# Mutating a nanobody against a beta helix protein

The target here is a right-handed beta helix domain-containing protein from Microcoleaceae, possibly just one domain of it, and the binder is a nanobody (VHH). Every complex below is a computer model, and every binding outcome is a prediction drawn from those models.

Target sequence: MDGEGILMQECCGGTTVKNVMIKNNQGNAYIGLYKVQEINHATIENNQILGSDIFVMADTNNQPYRMNQVKIINNQVSGNILAKASLGGQGNEISGNRGNQGGKLEYSCSIEVNNNSGFNTQPCFPLR

Starting nanobody: EVQLVESGGGLVQAGGSLRLSCVASGIGASLDLMAWYRQPPGNERDWVATIIGRVTMYADSVKGRFTVSRDNAKNTLYLQMNSLEPEDTATYYCWDELREIWGQGTLVTVSS

This is the structural model for those sequences.
């Protein structure tokens, strides 16, 4: 049964996530950074996520949000990888991840995306 | 262009239940990261619930009473609302987080 995940969630601003490393985990738990005002230097690397997702995004309904230096690298993910960066976001990357054709790779156009396989890809999303 | 259309709002007595629907249409429509918000009369929009892949999250004020779900075959997002209270009166909106698209809203009025 899918259960707990690694989640950093904050409603309505004021929270900064920085220098976070989520590495070398395996299981069916998701990894998510959701509804935080700023994400700066976060690395999600070499995780094996069986039956769940990786998602990273700042809150889009409040104050300007920022997402810089977020790396989603070399993970094995049977679900989705979903990432939404700020308009001015820099250094964000989704690279080397492997899926099993069961999930999607969806991302903001400002994110650098290379060498991912096994995902149902979609056009990237322009920021508004 | 993706469009979101909510339905299922109406007048309901306190303690009652209601299910809202949000149908996504258009090329590229998907329900991978969707949320419900509500706007009480004279107030700002408040977050209600989010569904991301298999993960659901709820505002504290609705936990245990509301359930978000989706039917991908129908491109439809649902919000099941049970044990409704007058404080749940609001216009409810679905939101496509990745594409930054709002629906038009559906009004829910909970009478005492």
């Amino acid at each position: 049964m899918d259960g707990e995940g690694i989640l950093m969630q904050e409603c309505c601003g004021g929270t900064t996530v920085k220098n976070v490393m989520i590495k070398n985990n395996q299981g069916n738990a998701y990894i998510g950074l959701y509804k935080v005002q700023e994400i700066n230097h976060a690395t999600i690397e070499n995780n094996q996520i069986l039956g769940s997702d990786i998602f990273v995004m700042a809150d889009t309904n409040n104050q300007p949000y920022r997402m810089n230096q977020v790396k989603i690298i070399n993970n094995q993910v049977s679900g989705n990888i979903l990432a939404k960066a700020s308009l001015g976001g820099q250094g964000n990357e989704i690279s080397g991840n492997r899926g099993n054709q069961g999930g999607k790779l969806e991302y903001s156009c400002s994110i650098e995306v290379n060498n991912n396989s096994g995902f149902n890809t979609q056009p990237c999303f322009p920021l508004r | 262009e993706v469009q979101l259309v909510e339905s299922g709002g109406g007048l309901v007595q306190a303690g009652g239940s209601l299910r809202l629907s949000c149908v996504a249409s258009g090329i590229g429509a998907s329900l991978d990261l969707m949320a419900w918000y509500r706007q009480p009369p004279g107030n700002e929009r408040d977050w209600v619930a989010t569904i991301i892949g298999r993960v659901t999250m709820y505002a504290d004020s609705v936990k245990g009473r509301f359930t978000v779900s989706r039917d991908n075959a129908k491109n439809t997002l649902y919000l099941q609302m049970n044990s409704l209270e007058p404080e749940d009166t609001a216009t409810y909106y679905c939101w496509d987080e990745l594409r930054e698209i709002w629906g038009q809203g559906t009004l829910v009025t909970v009478s005492s």

Residues are numbered sequentially along each chain, rather than by an antibody scheme.

The starting design lies across the target's strands. Its CDR2 loop meets a hydrophobic patch made of the target's L7, Y30, Y34 and F55. CDR1 reaches the target's M57, K104 and E106, while CDR3 sits against K84, E106 and F125. The nanobody's framework joins in through Y37 and W102, near the target's K35 and N61.

Each mutant is built on the best design so far and compared with it. Mutations are always in the nanobody.

## R99->K

R99, in CDR3, forms a salt bridge with the target's E106 and rests against F125. How would R99->K change the interaction?

It likely wouldn't, by the prediction, so arginine stays. Lysine loses the bridge, keeps the F125 contact and makes a backbone hydrogen bond to the target's R128. That bridge appears dispensable.

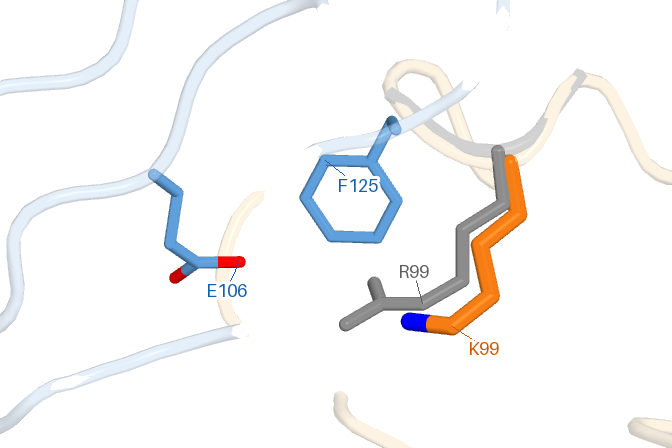
R99->K beside the target's E106 and F125, with the old side chain gray, the new one orange and target residues blue. Dashes in these pictures mark polar contacts in a single prediction; a bond that most other predictions lack is treated as absent in the text.

## D32->P and R99->D

D32, in CDR1, pairs with the target's K104 while lying close to the like-charged E106. R99 bridges to that same glutamate. Might D32->P with R99->D make a weaker binder?

Yes, the model expects a weaker one, and we keep neither. Proline only grazes the target's E106, and D99 finds no lasting contact. Both salt bridges disappear, and proline may also constrain the loop, so either mutation could be responsible.

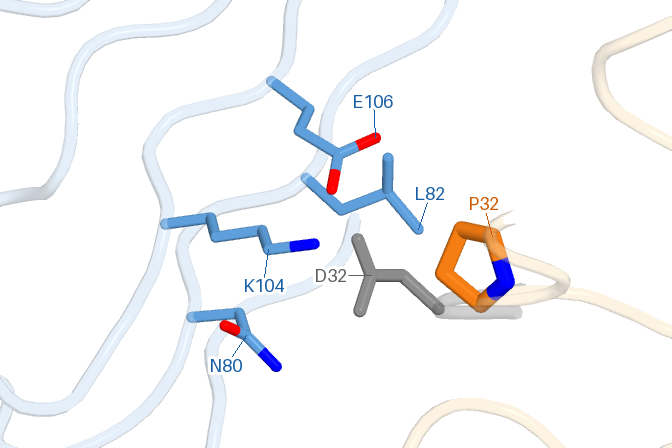
D32->P near the target's N80, L82, K104 and E106.

## G53->A and L98->D

G53, in CDR2, brushes the target's D53 and N80. L98, in CDR3, lies against its E106 and F125. Is the nanobody a worse binder after G53->A and L98->D?

Yes, it is predicted to bind worse, and the pair is dropped. Alanine touches as little as glycine did. D98 still meets the target's F125 but brings a negative charge close to E106, making repulsion the likelier explanation.

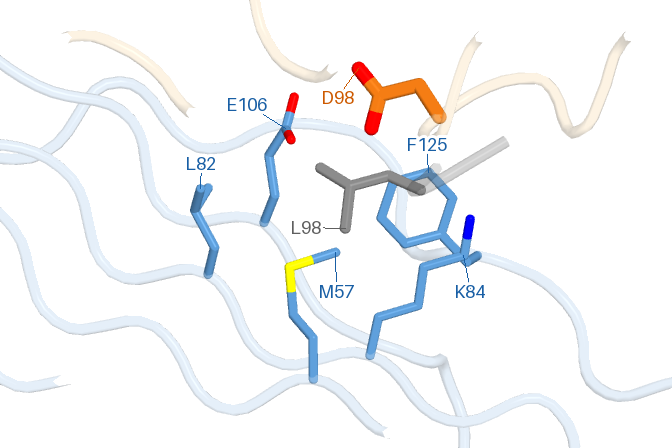
L98->D among the target's K84, E106 and F125.

## D32->S and E97->Y

D32 bridges to the target's K104, and E97, in CDR3, makes a backbone hydrogen bond to K84. Hypothetically, would D32->S with E97->Y make binding worse or better?

Neither, in the model, so the starting design stands. Serine hydrogen-bonds to the target's E106 and touches L82, while the nanobody's S30 picks up bonds to K104 and E106. These may compensate for the lost salt bridge. Tyrosine keeps the backbone bond and leans on the target's M57.

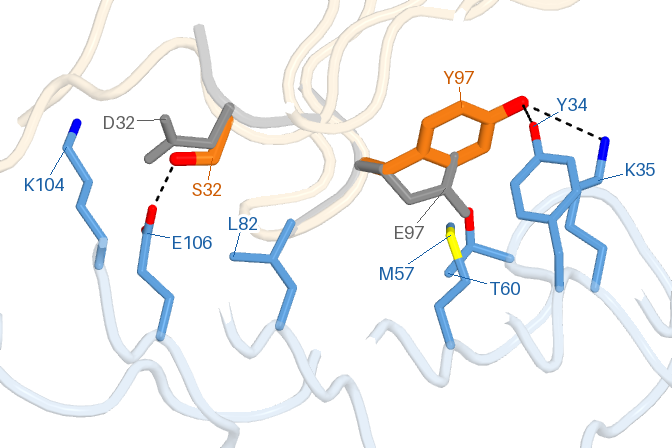
E97->Y and D32->S with the target's M57, L82, K104 and E106.

## I52->V and M57->L

Both residues face the hydrophobic patch from CDR2: I52 touches the target's Y34 and F55, and the nanobody's M57 touches those and L7. Do I52->V and M57->L weaken binding?

No, they are predicted to strengthen it, and this becomes the best design so far. Valine keeps only the F55 contact, leucine keeps all of methionine's partners, and the framework's W47 now settles against the target's Q9 and Y34. The more compact pair may let the surfaces fit closer, though we can't divide the credit.

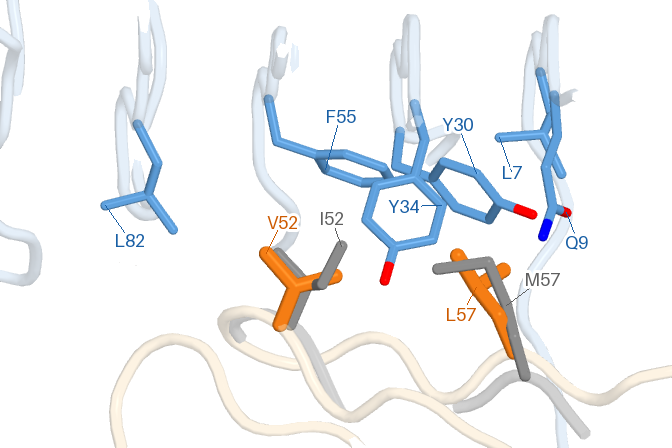
M57->L and I52->V against the target's L7, Q9, Y34 and F55.

## D32->K and R54->K

D32 still pairs with the target's K104. R54, in CDR2, bridged to the target's D2 at the start but now just skims G51, S52 and D53. So, D32->K with R54->K: good idea or bad idea?

Bad idea by the prediction: binding drops, and both are discarded. K54 stays at the margin, while K32 lies against the target's K104 with no salt bridge. The charge reversal at 32 is the more probable cause.

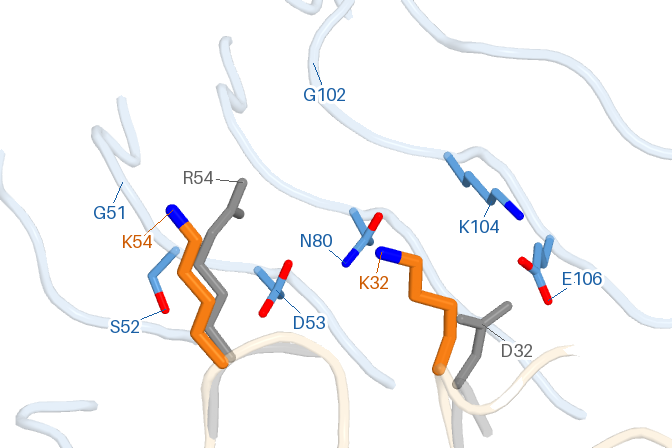
D32->K and R54->K near the target's D53, K104 and E106.

## L33->F and L57->M

L33, in CDR1, touches the target's M57 and L82, and L57 covers its L7, Y34 and F55. What would L33->F with L57->M do to the interaction?

Probably very little, the model says, so both leucines stay. Phenylalanine extends to the target's Y34 and F55, and methionine keeps leucine's partners, but the nanobody's W47 loses Q9 and Y34. Gain and loss may cancel.

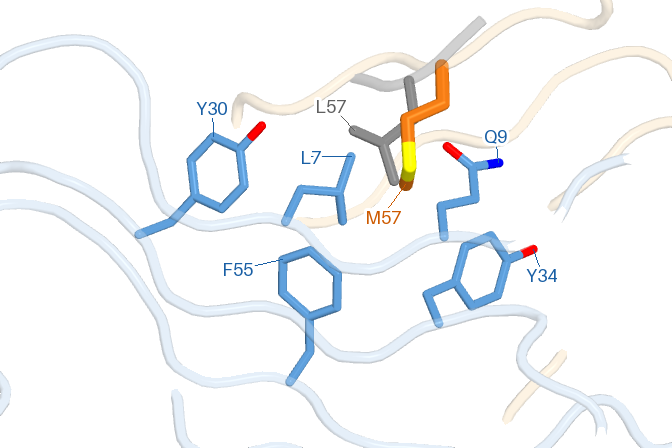
L57->M over the target's L7, Y34 and F55.

## T56->S

T56, in CDR2, makes only glancing contact with the target's M1 and D2. Could T56->S leave us with a weaker binder?

Not weaker, just equivalent in the prediction, and threonine remains. Serine has no persistent contact, which suggests that this position contributes little.

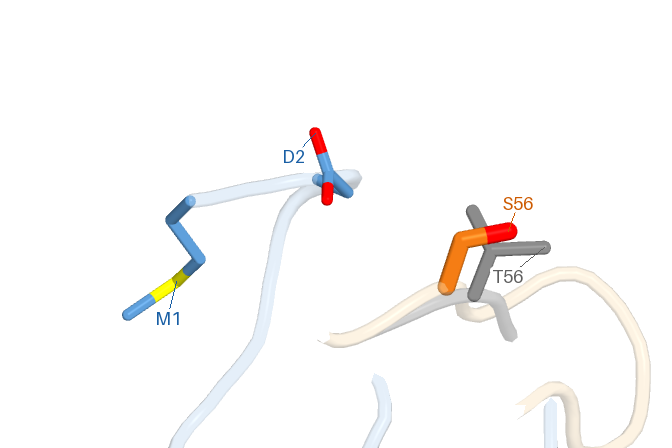
T56->S near the target's M1 and D2.

## R54->Q and T56->L

R54 lightly touches the target's G51, S52 and D53, as T56 does M1 and D2. Does the nanobody bind worse after R54->Q and T56->L?

No, computed binding is about the same, and neither is adopted. Glutamine makes a backbone hydrogen bond to the target's D53, and leucine finds no regular partner. Arginine's charge seems unnecessary here.

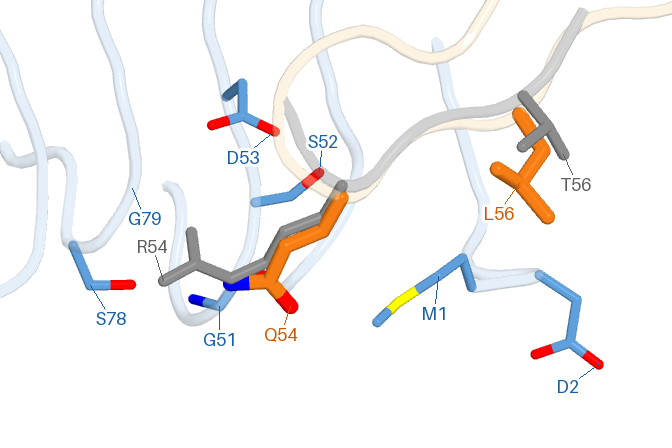
R54->Q and T56->L with the target's M1, D2, S52 and D53.

## D32->R and T56->A

D32 sits between the target's oppositely charged K104 and E106, and T56 hardly reaches the target. Would D32->R with T56->A be better or worse for binding?

Worse, according to the model, so we leave them behind. Arginine gains a bridge to the target's E106 but puts a positive charge beside K104, and alanine makes no steady contact. Since position 56 has tolerated other changes, the long, positive side chain at 32 is the likelier problem.

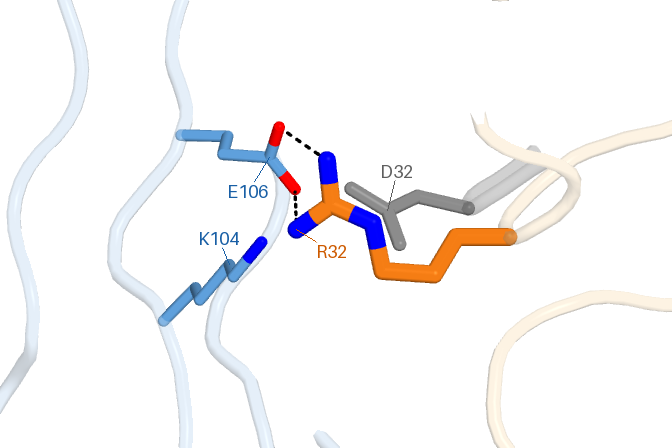
D32->R beside the target's K104 and E106.

## R54->H

R54 still has only faint contact with the target's G51, S52 and D53. Does R54->H make the nanobody a weaker binder?

No, a stronger one in the prediction, and H54 joins the best design so far. Histidine packs against the target's D53 and hydrogen-bonds to it through both side chain and backbone. Glutamine managed just the backbone bond, so the ring's fit and its own bond plausibly make the difference.

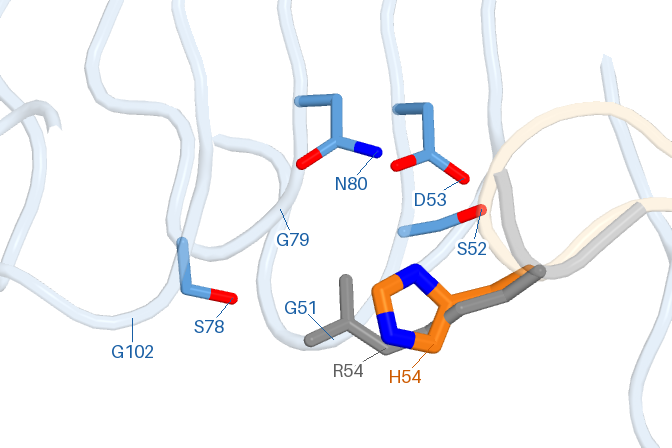
R54->H next to the target's S52, D53 and N80.

## E97->D and L98->W

E97 now hydrogen-bonds to the target's T60 and, through the backbone, to K84. L98 rests on the target's F125. Are E97->D and L98->W a good idea or a bad one?

A good one: predicted affinity rises, and both carry forward. Aspartate keeps the backbone bond and adds a salt bridge to K84. Tryptophan spreads across the target's A83, K84, E106, Y107 and F125, and hydrogen-bonds to E106. A broad ring with an NH donor seems well suited to this partly polar surface, but either mutation could supply the gain.

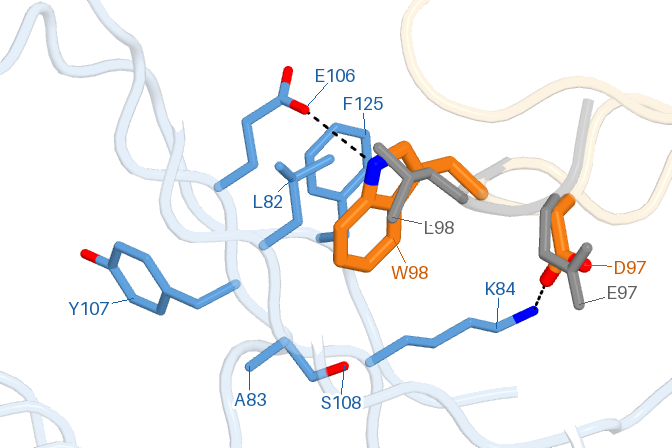
L98->W and E97->D among the target's A83, K84, E106, Y107 and F125.

## D32->E and L57->V

D32 holds its bridge to the target's K104, and L57 spans L7, Y34 and F55. How would D32->E with L57->V affect the interaction?

It is predicted to weaken it greatly, and the pair is rejected. Glutamate keeps the bridge and also reaches the target's N80 and L82, but valine touches only L7. Elsewhere, the nanobody's W47, E100 and W102 lose contacts, hinting at a wider shift in how it sits.

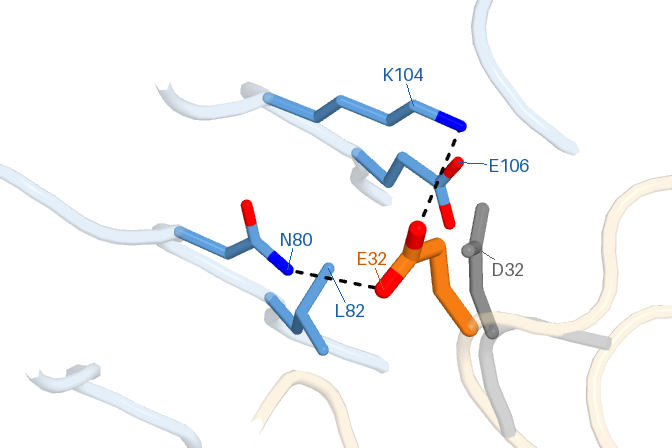
D32->E with the target's N80, L82, K104 and E106.

## L57->V

We return to L57, lying on the target's L7, Y34 and F55. Would L57->V alone give a weaker binder?

Yes, weaker in the model, so leucine stays. This time valine touches only the target's Y34, and it is probably too short to span the patch. The drop is smaller than in the previous mutant, suggesting that D32->E added a cost of its own.

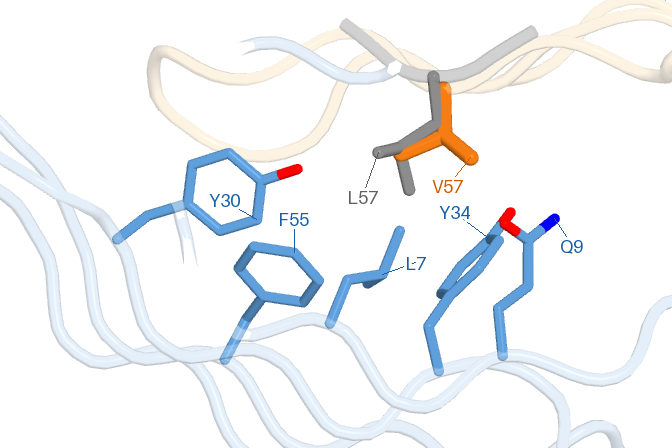
L57->V facing the target's L7, Y34 and F55.

## D32->S and G53->A

D32 contacts the target's K104 and E106, while G53 grazes D53, N80 and L82. Is binding worse after D32->S and G53->A?

No, it is predicted to be about the same, and nothing carries forward. Serine again trades the salt bridge for a hydrogen bond to the target's E106, and alanine nestles against D53 and N80. Small side chains appear to fit at both positions.

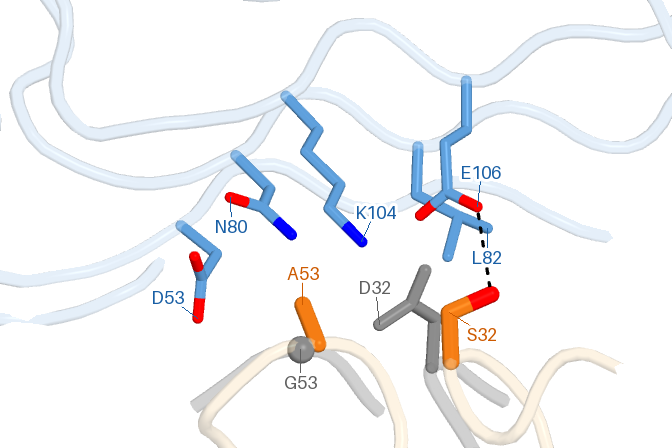
D32->S and G53->A near the target's D53, N80, K104 and E106.

## G53->Y

G53 has no side chain and scarcely meets the target's D53, N80 and L82. Suppose we make G53->Y: worse or better?

Worse, the model predicts, and glycine stays. Tyrosine packs against those same residues and hydrogen-bonds to the target's E106. However, the nanobody's D32 no longer packs against K104 and E106, and L33 loses the target's M57. The ring probably crowds CDR1 out of place.

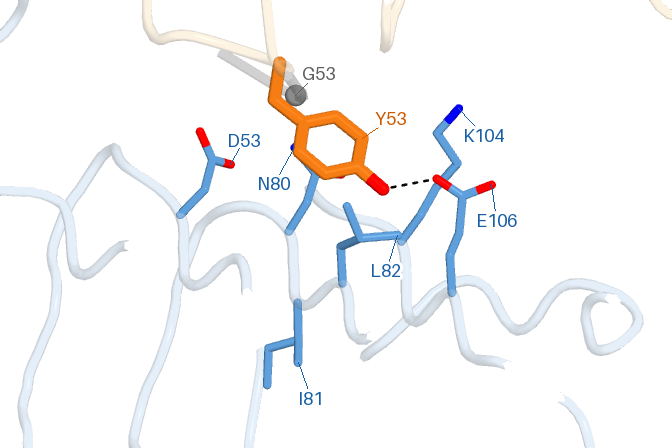
G53->Y among the target's D53, N80, L82 and E106.

## D97->N and E100->Y

D97 and E100 both form salt bridges with the target's K84, and E100 also contacts T60 and R128. Do D97->N and E100->Y weaken binding?

No, predicted binding is essentially unchanged, and we keep the acidic pair. Both new side chains hydrogen-bond to the target's K84, and tyrosine lies against K84 and R128. Neutral polar partners can apparently serve this lysine too.

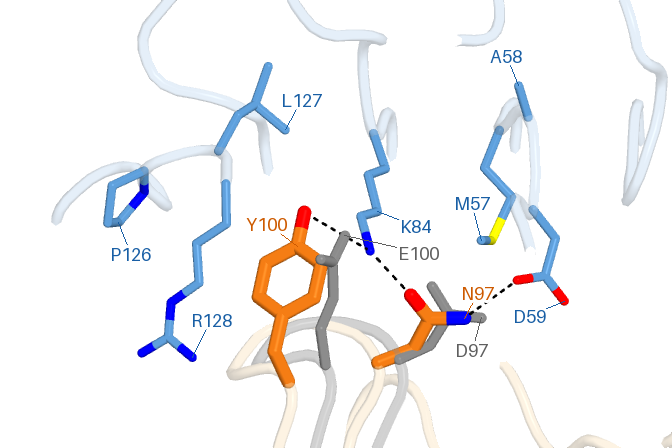
E100->Y and D97->N around the target's K84 and R128.

## D32->E and T56->V

D32 pairs with the target's K104, and T56 just brushes D2. Good idea or bad idea to combine D32->E with T56->V?

Bad idea in the model: binding falls, and neither is kept. Glutamate preserves the bridge and hydrogen-bonds to the target's N80, while valine has no stable contact. The nanobody's W47 loses the target's Q9, and W102 loses N61. Glutamate's extra length may nudge the framework away, though its own contacts don't explain the loss.

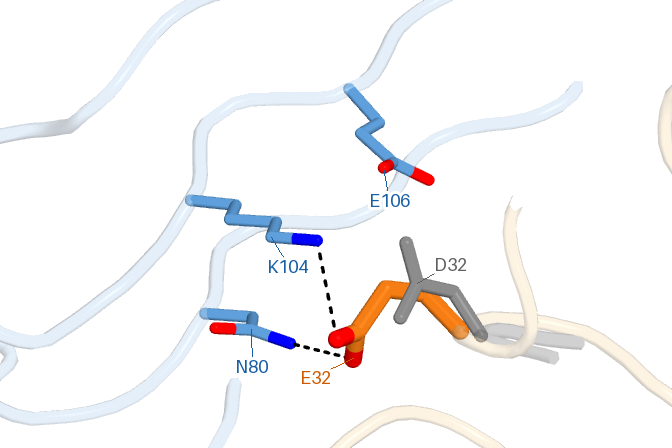
D32->E beside the target's N80, K104 and E106.

## L57->M and D97->Y

L57 covers the target's L7, Y34 and F55, and D97 holds K84 by a salt bridge and a backbone bond. How would L57->M with D97->Y change the interaction?

It would be expected to weaken it, so both are set aside. Methionine keeps leucine's partners, but the nanobody's W47 again loses the target's Q9 and Y34. Tyrosine leaves K84 for the target's Y34 and M57. Each substitution appeared earlier in a mutant that held level, so the cost may depend on their combination or on the changed CDR3.

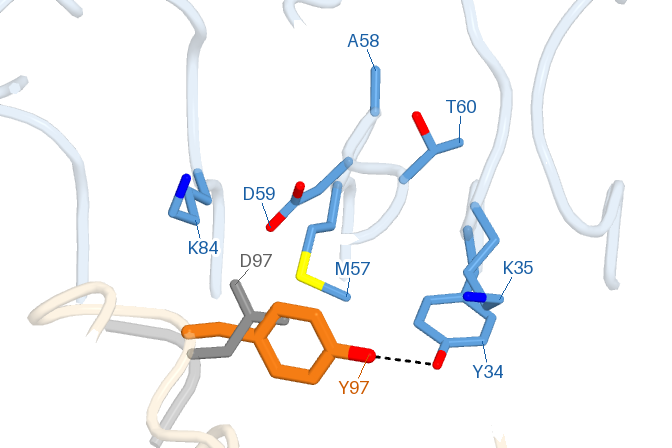
D97->Y with the target's Y34, M57 and K84.

## The final design

The best design overall carries I52->V, R54->H, M57->L, E97->D and L98->W. It is predicted to bind far better than the starting nanobody, and its interface is modelled with confidence.

Final nanobody: EVQLVESGGGLVQAGGSLRLSCVASGIGASLDLMAWYRQPPGNERDWVATIVGHVTLYADSVKGRFTVSRDNAKNTLYLQMNSLEPEDTATYYCWDDWREIWGQGTLVTVSS

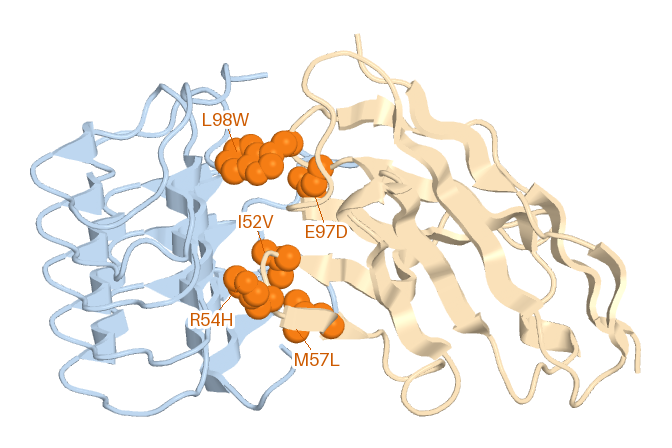
The whole final complex, with the target pale blue, the nanobody pale orange and side chains that differ from the start as orange spheres.

## What this target wants

The predictions favor hydrophobic cover for the target's L7, Y34 and F55. That means leucine at nanobody position 57, together with valine at 52 and room for W47 to reach the target's Q9 and Y34. Nearby, histidine at 54 suits the target's D53.

In CDR3, they favor tryptophan at 98, stretching from the target's A83 to F125, paired with aspartate at 97. Positions 97 and 100 should offer the target's K84 acidic or hydrogen-bonding partners. In CDR1, position 32 does best with a short polar residue, aspartate or serine, beside the target's K104 and E106. Position 56 looks permissive, and 99 accepts lysine or arginine.

The models argue against valine at 57 and a bulky ring at 53. On the less direct evidence of paired mutations, they also disfavor an acid at 98 and proline or long charged side chains at 32. Extra contacts at one position seem to help only when the rest of the interface stays seated.